The binder covers a surface made of loops, strands and a short stretch of helix, where aromatic and aliphatic side chains lie near acidic ones. This surface belongs to the target, an FeS cluster biogenesis domain-containing protein from Saccharibacillus.

Target sequence: MSLTMRVSPEAQALLQQKFDGRPGYLRVAYDNEGCGCSLSGAIALWIVDEQKTSDLDIASDSGIPFIVDRNDAVYFDENLSITISGFDKSSVRLASDGQSYGSSIPLEDRRDAARISS

Starting design, a helical minibinder of 91 residues: PNWYKANFKPEEEVRENLRLTLLTFLEEAEARGDEEAKREARRKAFTLFNLIALGRLGSPEFREAFQEFGEFVEKNASEKIIRLLRKLIVN

A model of the two together, with the target as the first chain:
């Protein structure tokens, strides 16, 4: 299985801003523990500190290290794209050529902020 | 079989067996070069996975999507995959 991610220039800028110059991985996540408050369904984007043993890499020429849990990878078509949607240019859309996974995907930073104290 | 009226196993078991059913379907479709079947299976299965995560397992909406997936599997898959799909439900 060979997953790829295309990232629009506007989306790349927004994602890089969210990384805020700190290292991390961007997980395409199936959030099955949600409180039911996601408007885009179960899919989210999480910035995390480390890969899990079960994570697969998603190839991208964006410079962003995308990952997905191998157990969730089957949900997705292989050729993925991230774009910006909405009039305020703050909504992230995840899709493939064949379907949309959400037009307002939550983008959350789940890295340990305490590590940066200095 | 009447997929719409099925009694479902616990959520975790449904999710795991749905994933296995989809993986096996995709493997068989790939072997015969059926790209349309692969795309349709992923699309129909994602609807189910999404509803499960939103807490709607067993709802009318889930049952309708499950009926559509089950009928698709019966038309496009071997008996092996139909048996895998039945593992989502209580006999």
């Amino acid at each position: 299985m060979s997953l790829t991610m295309r990232v629009s220039p506007e989306a790349q800028a927004l994602l890089q801003q969210k990384f805020d110059g700190r290292p991390g991985y961007l997980r395409v996540a199936y959030d099955n523990e949600g409180c039911g408050c996601s408007l885009s369904g179960a899919i989210a984007l999480w910035i995390v500190d480390e890969q899990k043993t079960s994570d697969l890499d998603i190839a991208s020429d964006s410079g962003i290290p995308f990952i997905v849990d191998r157990n969730d990878a089957v949900y997705f078509d292989e050729n993925l794209s991230i774009t910006i949607s909405g009039f305020d240019k703050s909504s992230v859309r995840l899709a493939s050529d064949g379907q949309s996974y959400g037009s307002s995907i939550p983008l959350e930073d789940r890295r340990d902020a305490a590590r940066i104290s200095s | 079989p009447n997929w719409y009226k099925a009694n479902f196993k616990p959520e975790e078991e449904v999710r795991e067996n749905l994933r296995l059913t989809l993986l096996t379907f995709l493997e068989e479709a790939e072997a015969r070069g059926d790209e349309e079947a692969k795309r349709e299976a992923r699309r129909k299965a994602f609807t189910l996975f999404n509803l499960i995560a939103l807490g709607r397992l067993g709802s009318p909406e889930f049952r309708e999507a499950f009926q559509e997936f089950g009928e698709f599997v019966e038309k496009n898959a071997s008996e092996k995959i139909i048996r895998l799909l039945r593992k989502l439900i209580v006999n």

All structures and outcomes here are computed predictions, untested by experiment. Each mutant is made from the best design so far and compared with it. Mutations always refer to the binder.

## Mutant 1: F46M and F49L

Both phenylalanines sit on helix 2. F46 rests against target I43 and Y101, while F49 touches target Y75 and makes a backbone hydrogen bond to target Y30. The prediction is that the pair sharply reduces binding. No reliable bound arrangement emerges. Losing aromatic surface may be responsible, but neither mutation can be singled out.

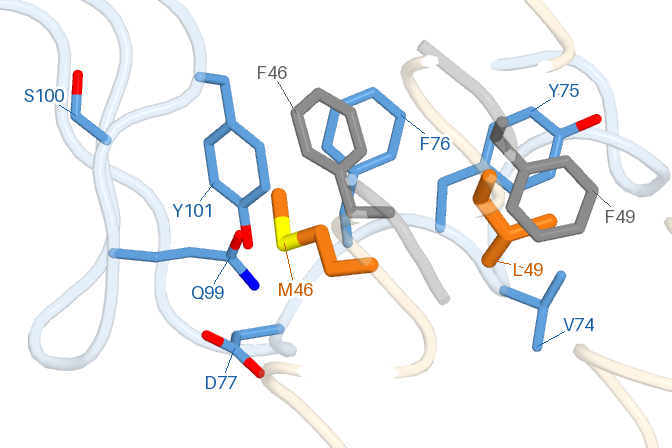
F46M and F49L laid onto the earlier pose, with old side chains gray, new ones orange and target residues, including Y75 and Y101, blue. Dashes in these pictures mark polar contacts in a single prediction; some don't hold up in repeat predictions, and the text doesn't count them.

## Mutant 2: N50W and L54Q

Further along helix 2, N50 hydrogen-bonds to the backbone of target A42, and L54 lies against target G41. This variant is expected to bind much less strongly. Its placement on the target is uncertain. Tryptophan may be too bulky beside this loop, although losing the leucine could also matter.

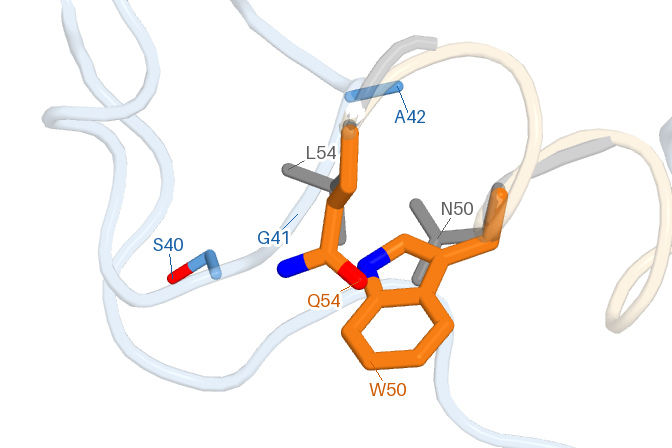
N50W and L54Q laid onto the earlier pose, near target S40, G41 and A42.

## Mutant 3: F46V

Valine replaces the ring that meets target I43 and Y101. For binding to the target, F46V is predicted to be very harmful. No convincing complex forms, suggesting that a short, branched side chain cannot fill the ring's place.

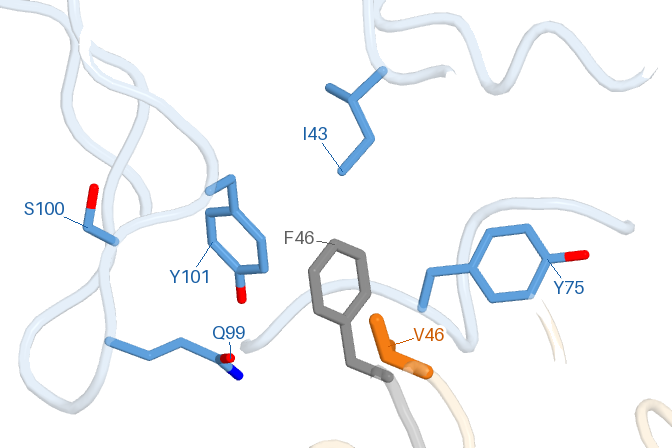
F46V with target I43, Y75 and Y101.

## Mutant 4: F49Q and L88M

F49 contacts target Y30 and Y75, whereas L88, on helix 4, has no lasting target contact. The modelled binder is tighter than the best design so far, and both mutations are carried forward.

Q49 lies against both tyrosines, and target Y75 gains packing from binder L18 and L22 and a backbone hydrogen bond from binder R19. M88 stays off the interface, so F49Q is the likelier cause, though it is not tested alone.

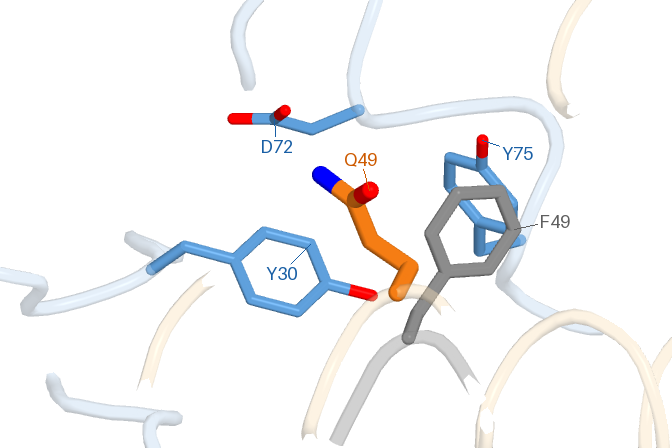
F49Q with target Y30, D72 and Y75.

## Mutant 5: F46M and Q49L

F46 now touches target I43, F76 and Y101, and Q49 touches target Y30 and Y75. Relative to the best design so far, predicted binding deteriorates severely. As in mutant 1, methionine and leucine at these positions leave no dependable pose, and their effects cannot be separated.

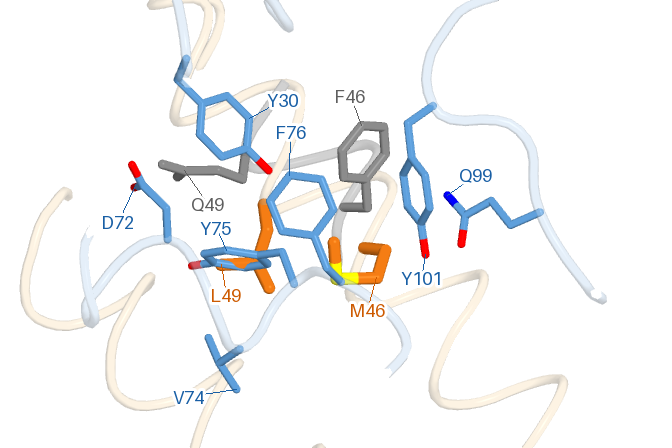
F46M and Q49L laid onto the earlier pose, near target Y30, Y75, F76 and Y101.

## Mutant 6: R42L

R42, on helix 2, forms salt bridges with target D77 and E78. The computed verdict is that R42L greatly reduces binding. The binder cannot be placed with confidence. Leucine has no charge to offer the acidic pair, so those salt bridges are probably an anchor.

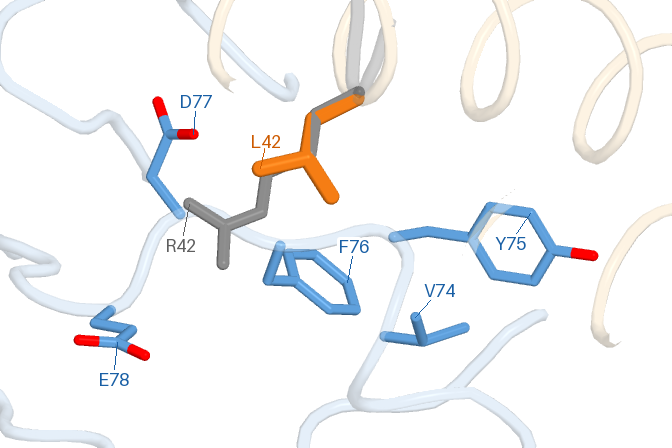
R42L laid onto the earlier pose, near target D77 and E78.

## Mutant 7: A45Y

The methyl group of A45, on helix 2, sits against target Y75. The A45Y variant is predicted to bind less strongly.

Y45 keeps that contact and hydrogen-bonds to target Y30, but the binder shifts. Although other contacts form, binder L18 leaves target Y75, and binder R19 loses target N71 and its backbone hydrogen bond to Y75. The large ring seems to fit only by displacing its neighbours.

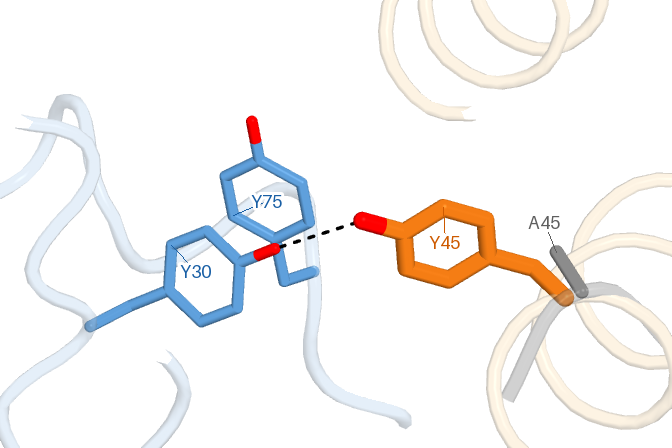
A45Y near target Y30 and Y75, with the old binder laid onto the new pose.

## Mutant 8: N50S

N50 touches target G41 and hydrogen-bonds to the backbone of target A42. For modelled binding, N50S is beneficial, and it is kept.

S50 only grazes target Y30 and A42, and binder A53 loses its contact with Y30. The contacts do not explain the gain; perhaps a smaller polar group sits more easily against this loop.

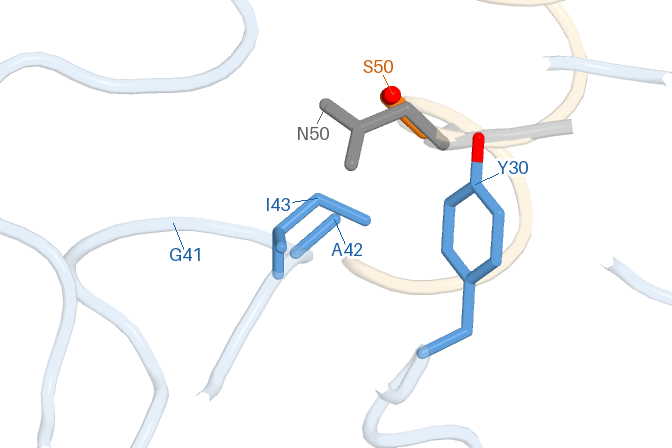
N50S with target Y30, G41 and A42.

## Mutant 9: L26Y

L26, on helix 1, just brushes target V74. The binder's expected affinity is on par with the best design so far, so leucine stays. Y26 leans on V74 and hydrogen-bonds to its backbone, but binder R42 and F46 rearrange their contacts, and the salt bridge to target E78 disappears. Gains and losses may cancel.

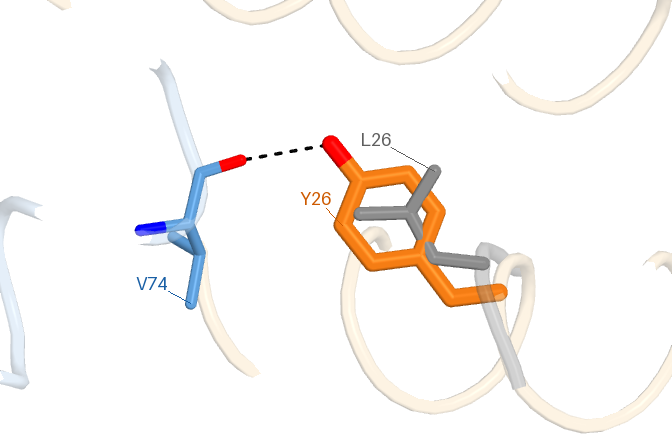
L26Y with target V74.

## Mutant 10: L18W and S50K

L18, on helix 1, meets target Y75, and S50 lightly touches target Y30 and A42. Against the best design so far, computed binding deteriorates markedly.

W18 still meets Y75 and K50 reaches A42. Despite some new contacts, target Y75 loses its hydrogen bond from binder R19 and its packing with binder A45. Either larger side chain could be crowding the interface.

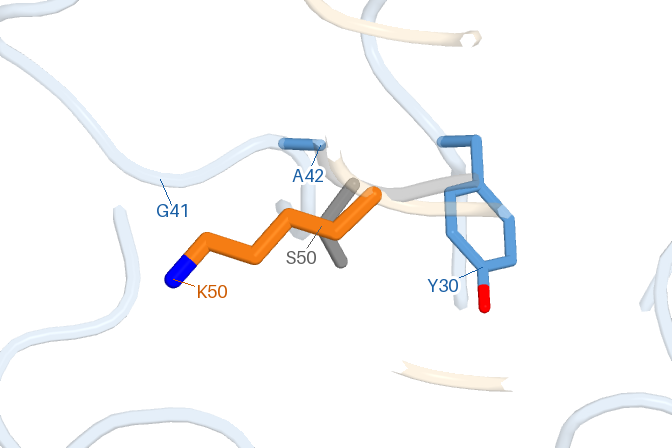
S50K with target Y30, G41 and A42.

## Mutant 11: F46L

F46 is surrounded by target Y30, I43, F76 and Y101. The predicted call is that F46L reduces binding. L46 keeps all these partners except F76, and binder L54 loses contact with target A42. Leucine apparently supplies the hydrophobic character this aromatic pocket needs, without the reach or flat face of a ring.

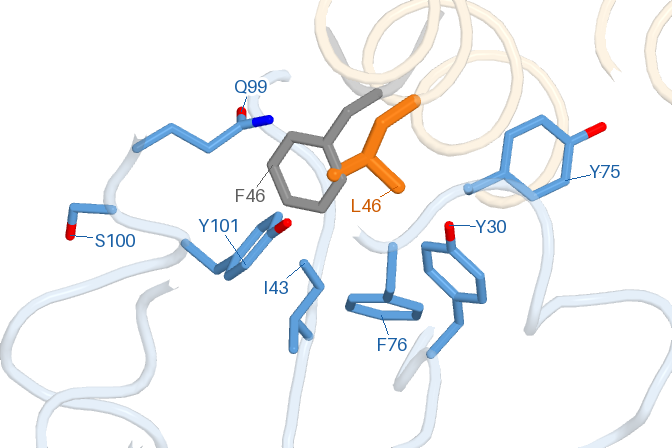
F46L with target Y30, I43, F76 and Y101.

## Mutant 12: S50V

S50 makes only glancing contact with target Y30 and A42. The S50V variant is expected to bind less strongly. V50 presses on A42, with no contact changes elsewhere. A branched, nonpolar group may suit the loop's polar backbone less well than a small hydroxyl does.

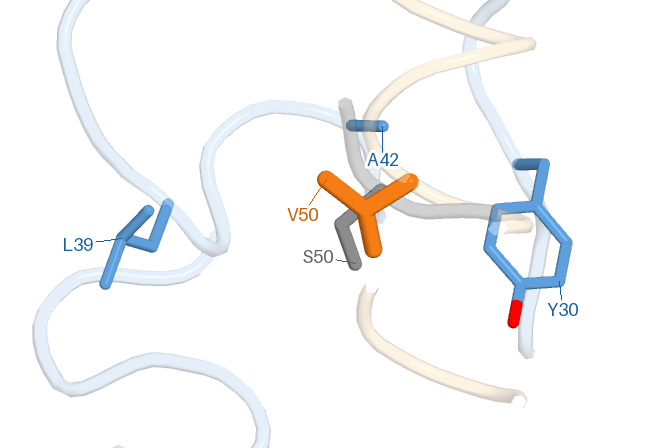
S50V with target Y30, L39 and A42.

## Mutant 13: Q49R

Q49 lies against target Y30 and Y75. For binding to the target, Q49R is predicted to be beneficial, and it is carried forward.

R49 keeps both tyrosine contacts and adds a salt bridge to target D72, while binder A53 regains target Y30. Arginine plausibly does two jobs, laying its long side chain along the rings and pairing its charged tip with the acid.

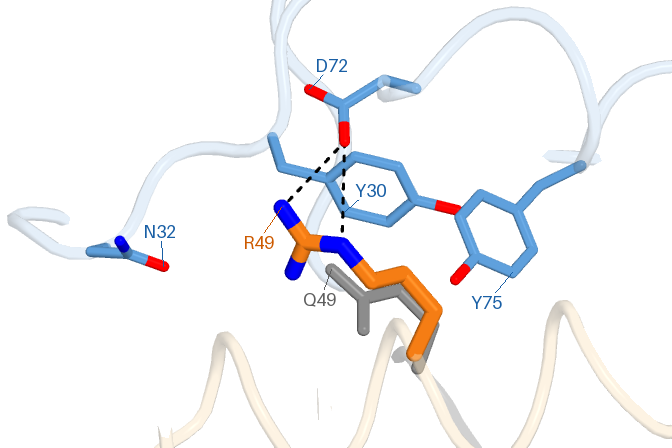
Q49R with target Y30, D72 and Y75.

## Mutant 14: I81T

I81, on helix 4, makes no persistent contact with the target. The modelled binder is about as tight as the best design so far, which is retained. T81 also stays clear of the target, the likely reason it matters little.

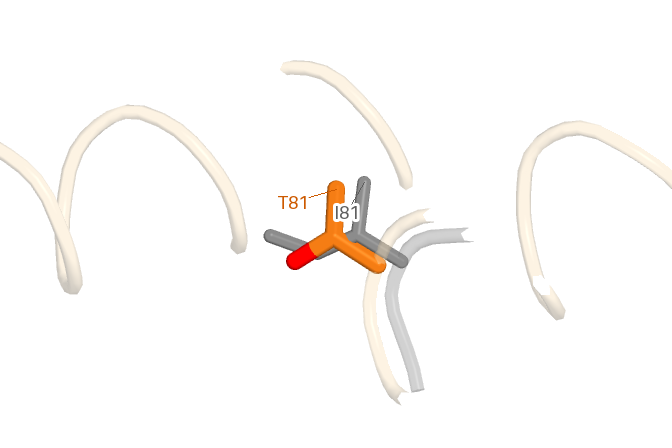
I81T, with no target residue near enough to draw.

## Mutant 15: R42N and F46Y

R42 pairs with target D77 and E78, and F46 sits among target Y30, I43, F76 and Y101. Relative to the best design so far, predicted binding falls steeply.

N42 hydrogen-bonds to the backbone of target V74 but forms no salt bridges, and Y46 loses target F76. The missing charge echoes R42L, though the added hydroxyl may contribute too.

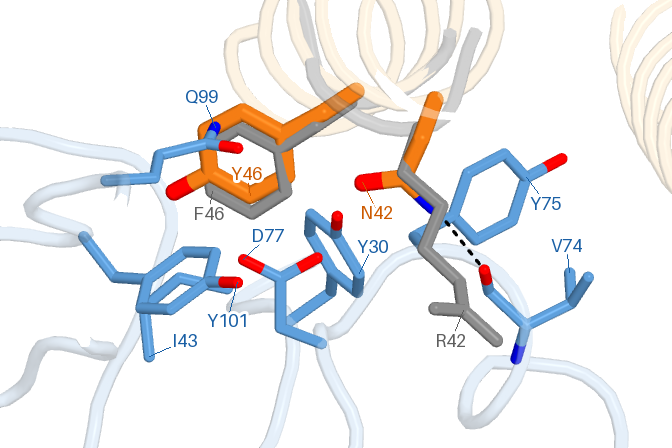
R42N and F46Y with target Y30, I43, V74, D77 and Y101.

## Mutant 16: R49M and K80E

R49 engages target Y30, Y75 and D72, while K80, on helix 4, has no regular target partner. The computed verdict is that the pair reduces binding. M49 keeps the tyrosines but cannot form the salt bridge, and binder F46 loses target F76. This points to the charge at position 49, without excluding an effect of K80E.

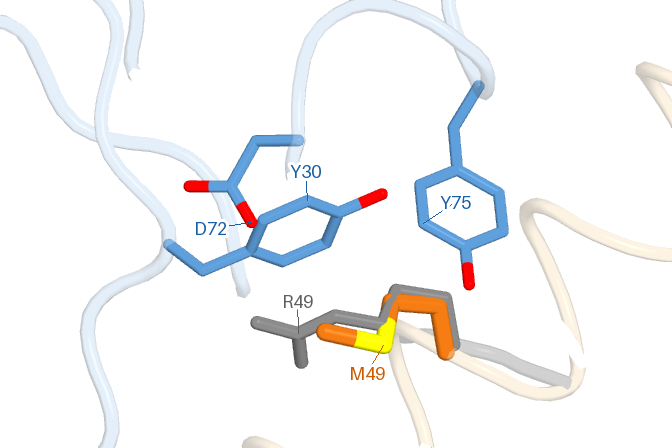
R49M with target Y30, D72 and Y75.

## Mutant 17: R43T and F46L

On helix 2, R43 rests on target Q99 and F46 fills its aromatic pocket. This variant is predicted to bind less strongly. T43 scarcely reaches Q99, and L46 loses target I43 and F76. Since F46L is unfavorable alone, the cost of R43T is unclear.

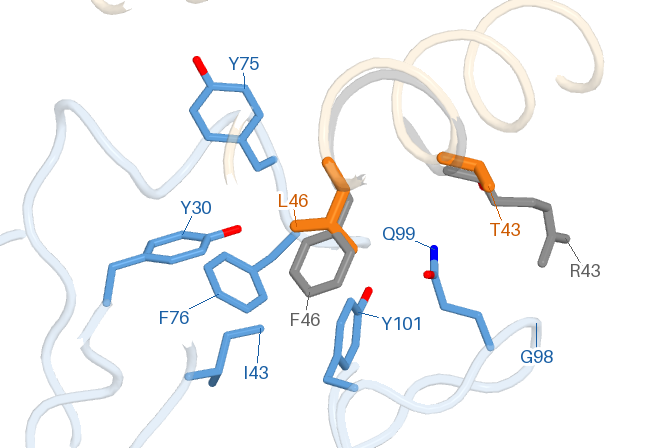
R43T and F46L with target I43, F76, Q99 and Y101.

## Mutant 18: R56H

R56, in a binder loop, skims target G36. For modelled binding, R56H is inconsequential, and it is not kept. H56 has no stable target contact, suggesting that the original touch contributes little.

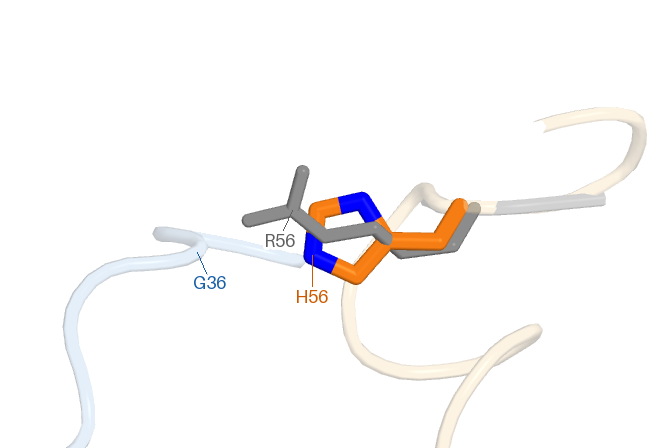
R56H with target G36.

## Mutant 19: V90E

V90 lies in the binder's C-terminal loop, without sustained target contact. Expected affinity is level with the best design so far, so valine stays. E90 is likewise off the interface, where a new charge seems tolerated.

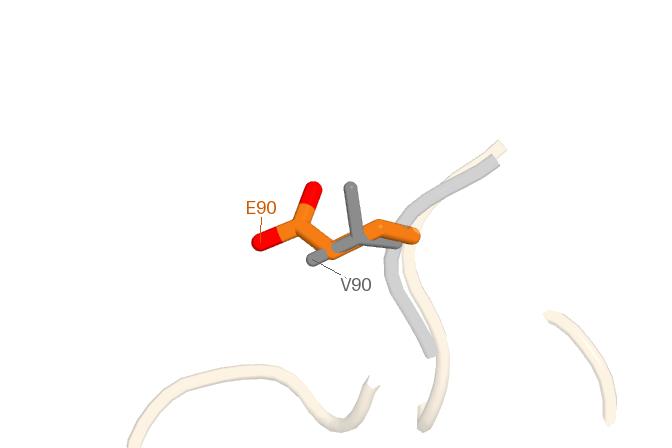
V90E, with no target residue close enough to show.

## The best design and what the target wants

The overall best is mutant 13, which differs from the start by F49R, N50S and L88M. It has a confidently modelled interface and is predicted to bind far better than the starting design.

Final sequence: PNWYKANFKPEEEVRENLRLTLLTFLEEAEARGDEEAKREARRKAFTLRSLIALGRLGSPEFREAFQEFGEFVEKNASEKIIRLLRKMIVN

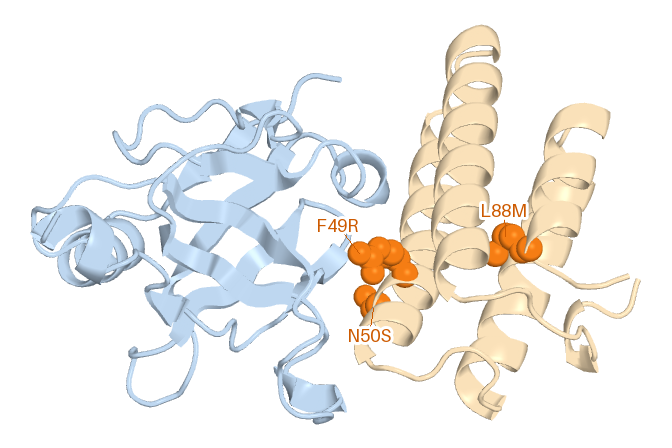
The final complex, with the target pale blue, the binder pale orange and side chains that differ from the start as orange spheres.

The predictions favor an interface carried by binder helix 2. Position 46 does best with phenylalanine, set among target Y30, I43, F76 and Y101. Arginine is favored at 42, facing target D77 and E78, and at 49, where it spans target Y30 and Y75 and reaches D72. On helix 1, binder L18, R19, L22 and L23 complete the cover over target N71, V74 and Y75.

Close to the target, the predictions favor small side chains: alanine at binder position 45 and the polar serine at 50. They argue against adding bulk at these sites, shrinking F46 or removing the charges that meet the target's acids. The single mutations at binder positions 56, 81 and 90 make little difference, and an extra hydrogen bond, as from tyrosine at 26 or 45, brings no predicted gain when existing contacts are lost with it.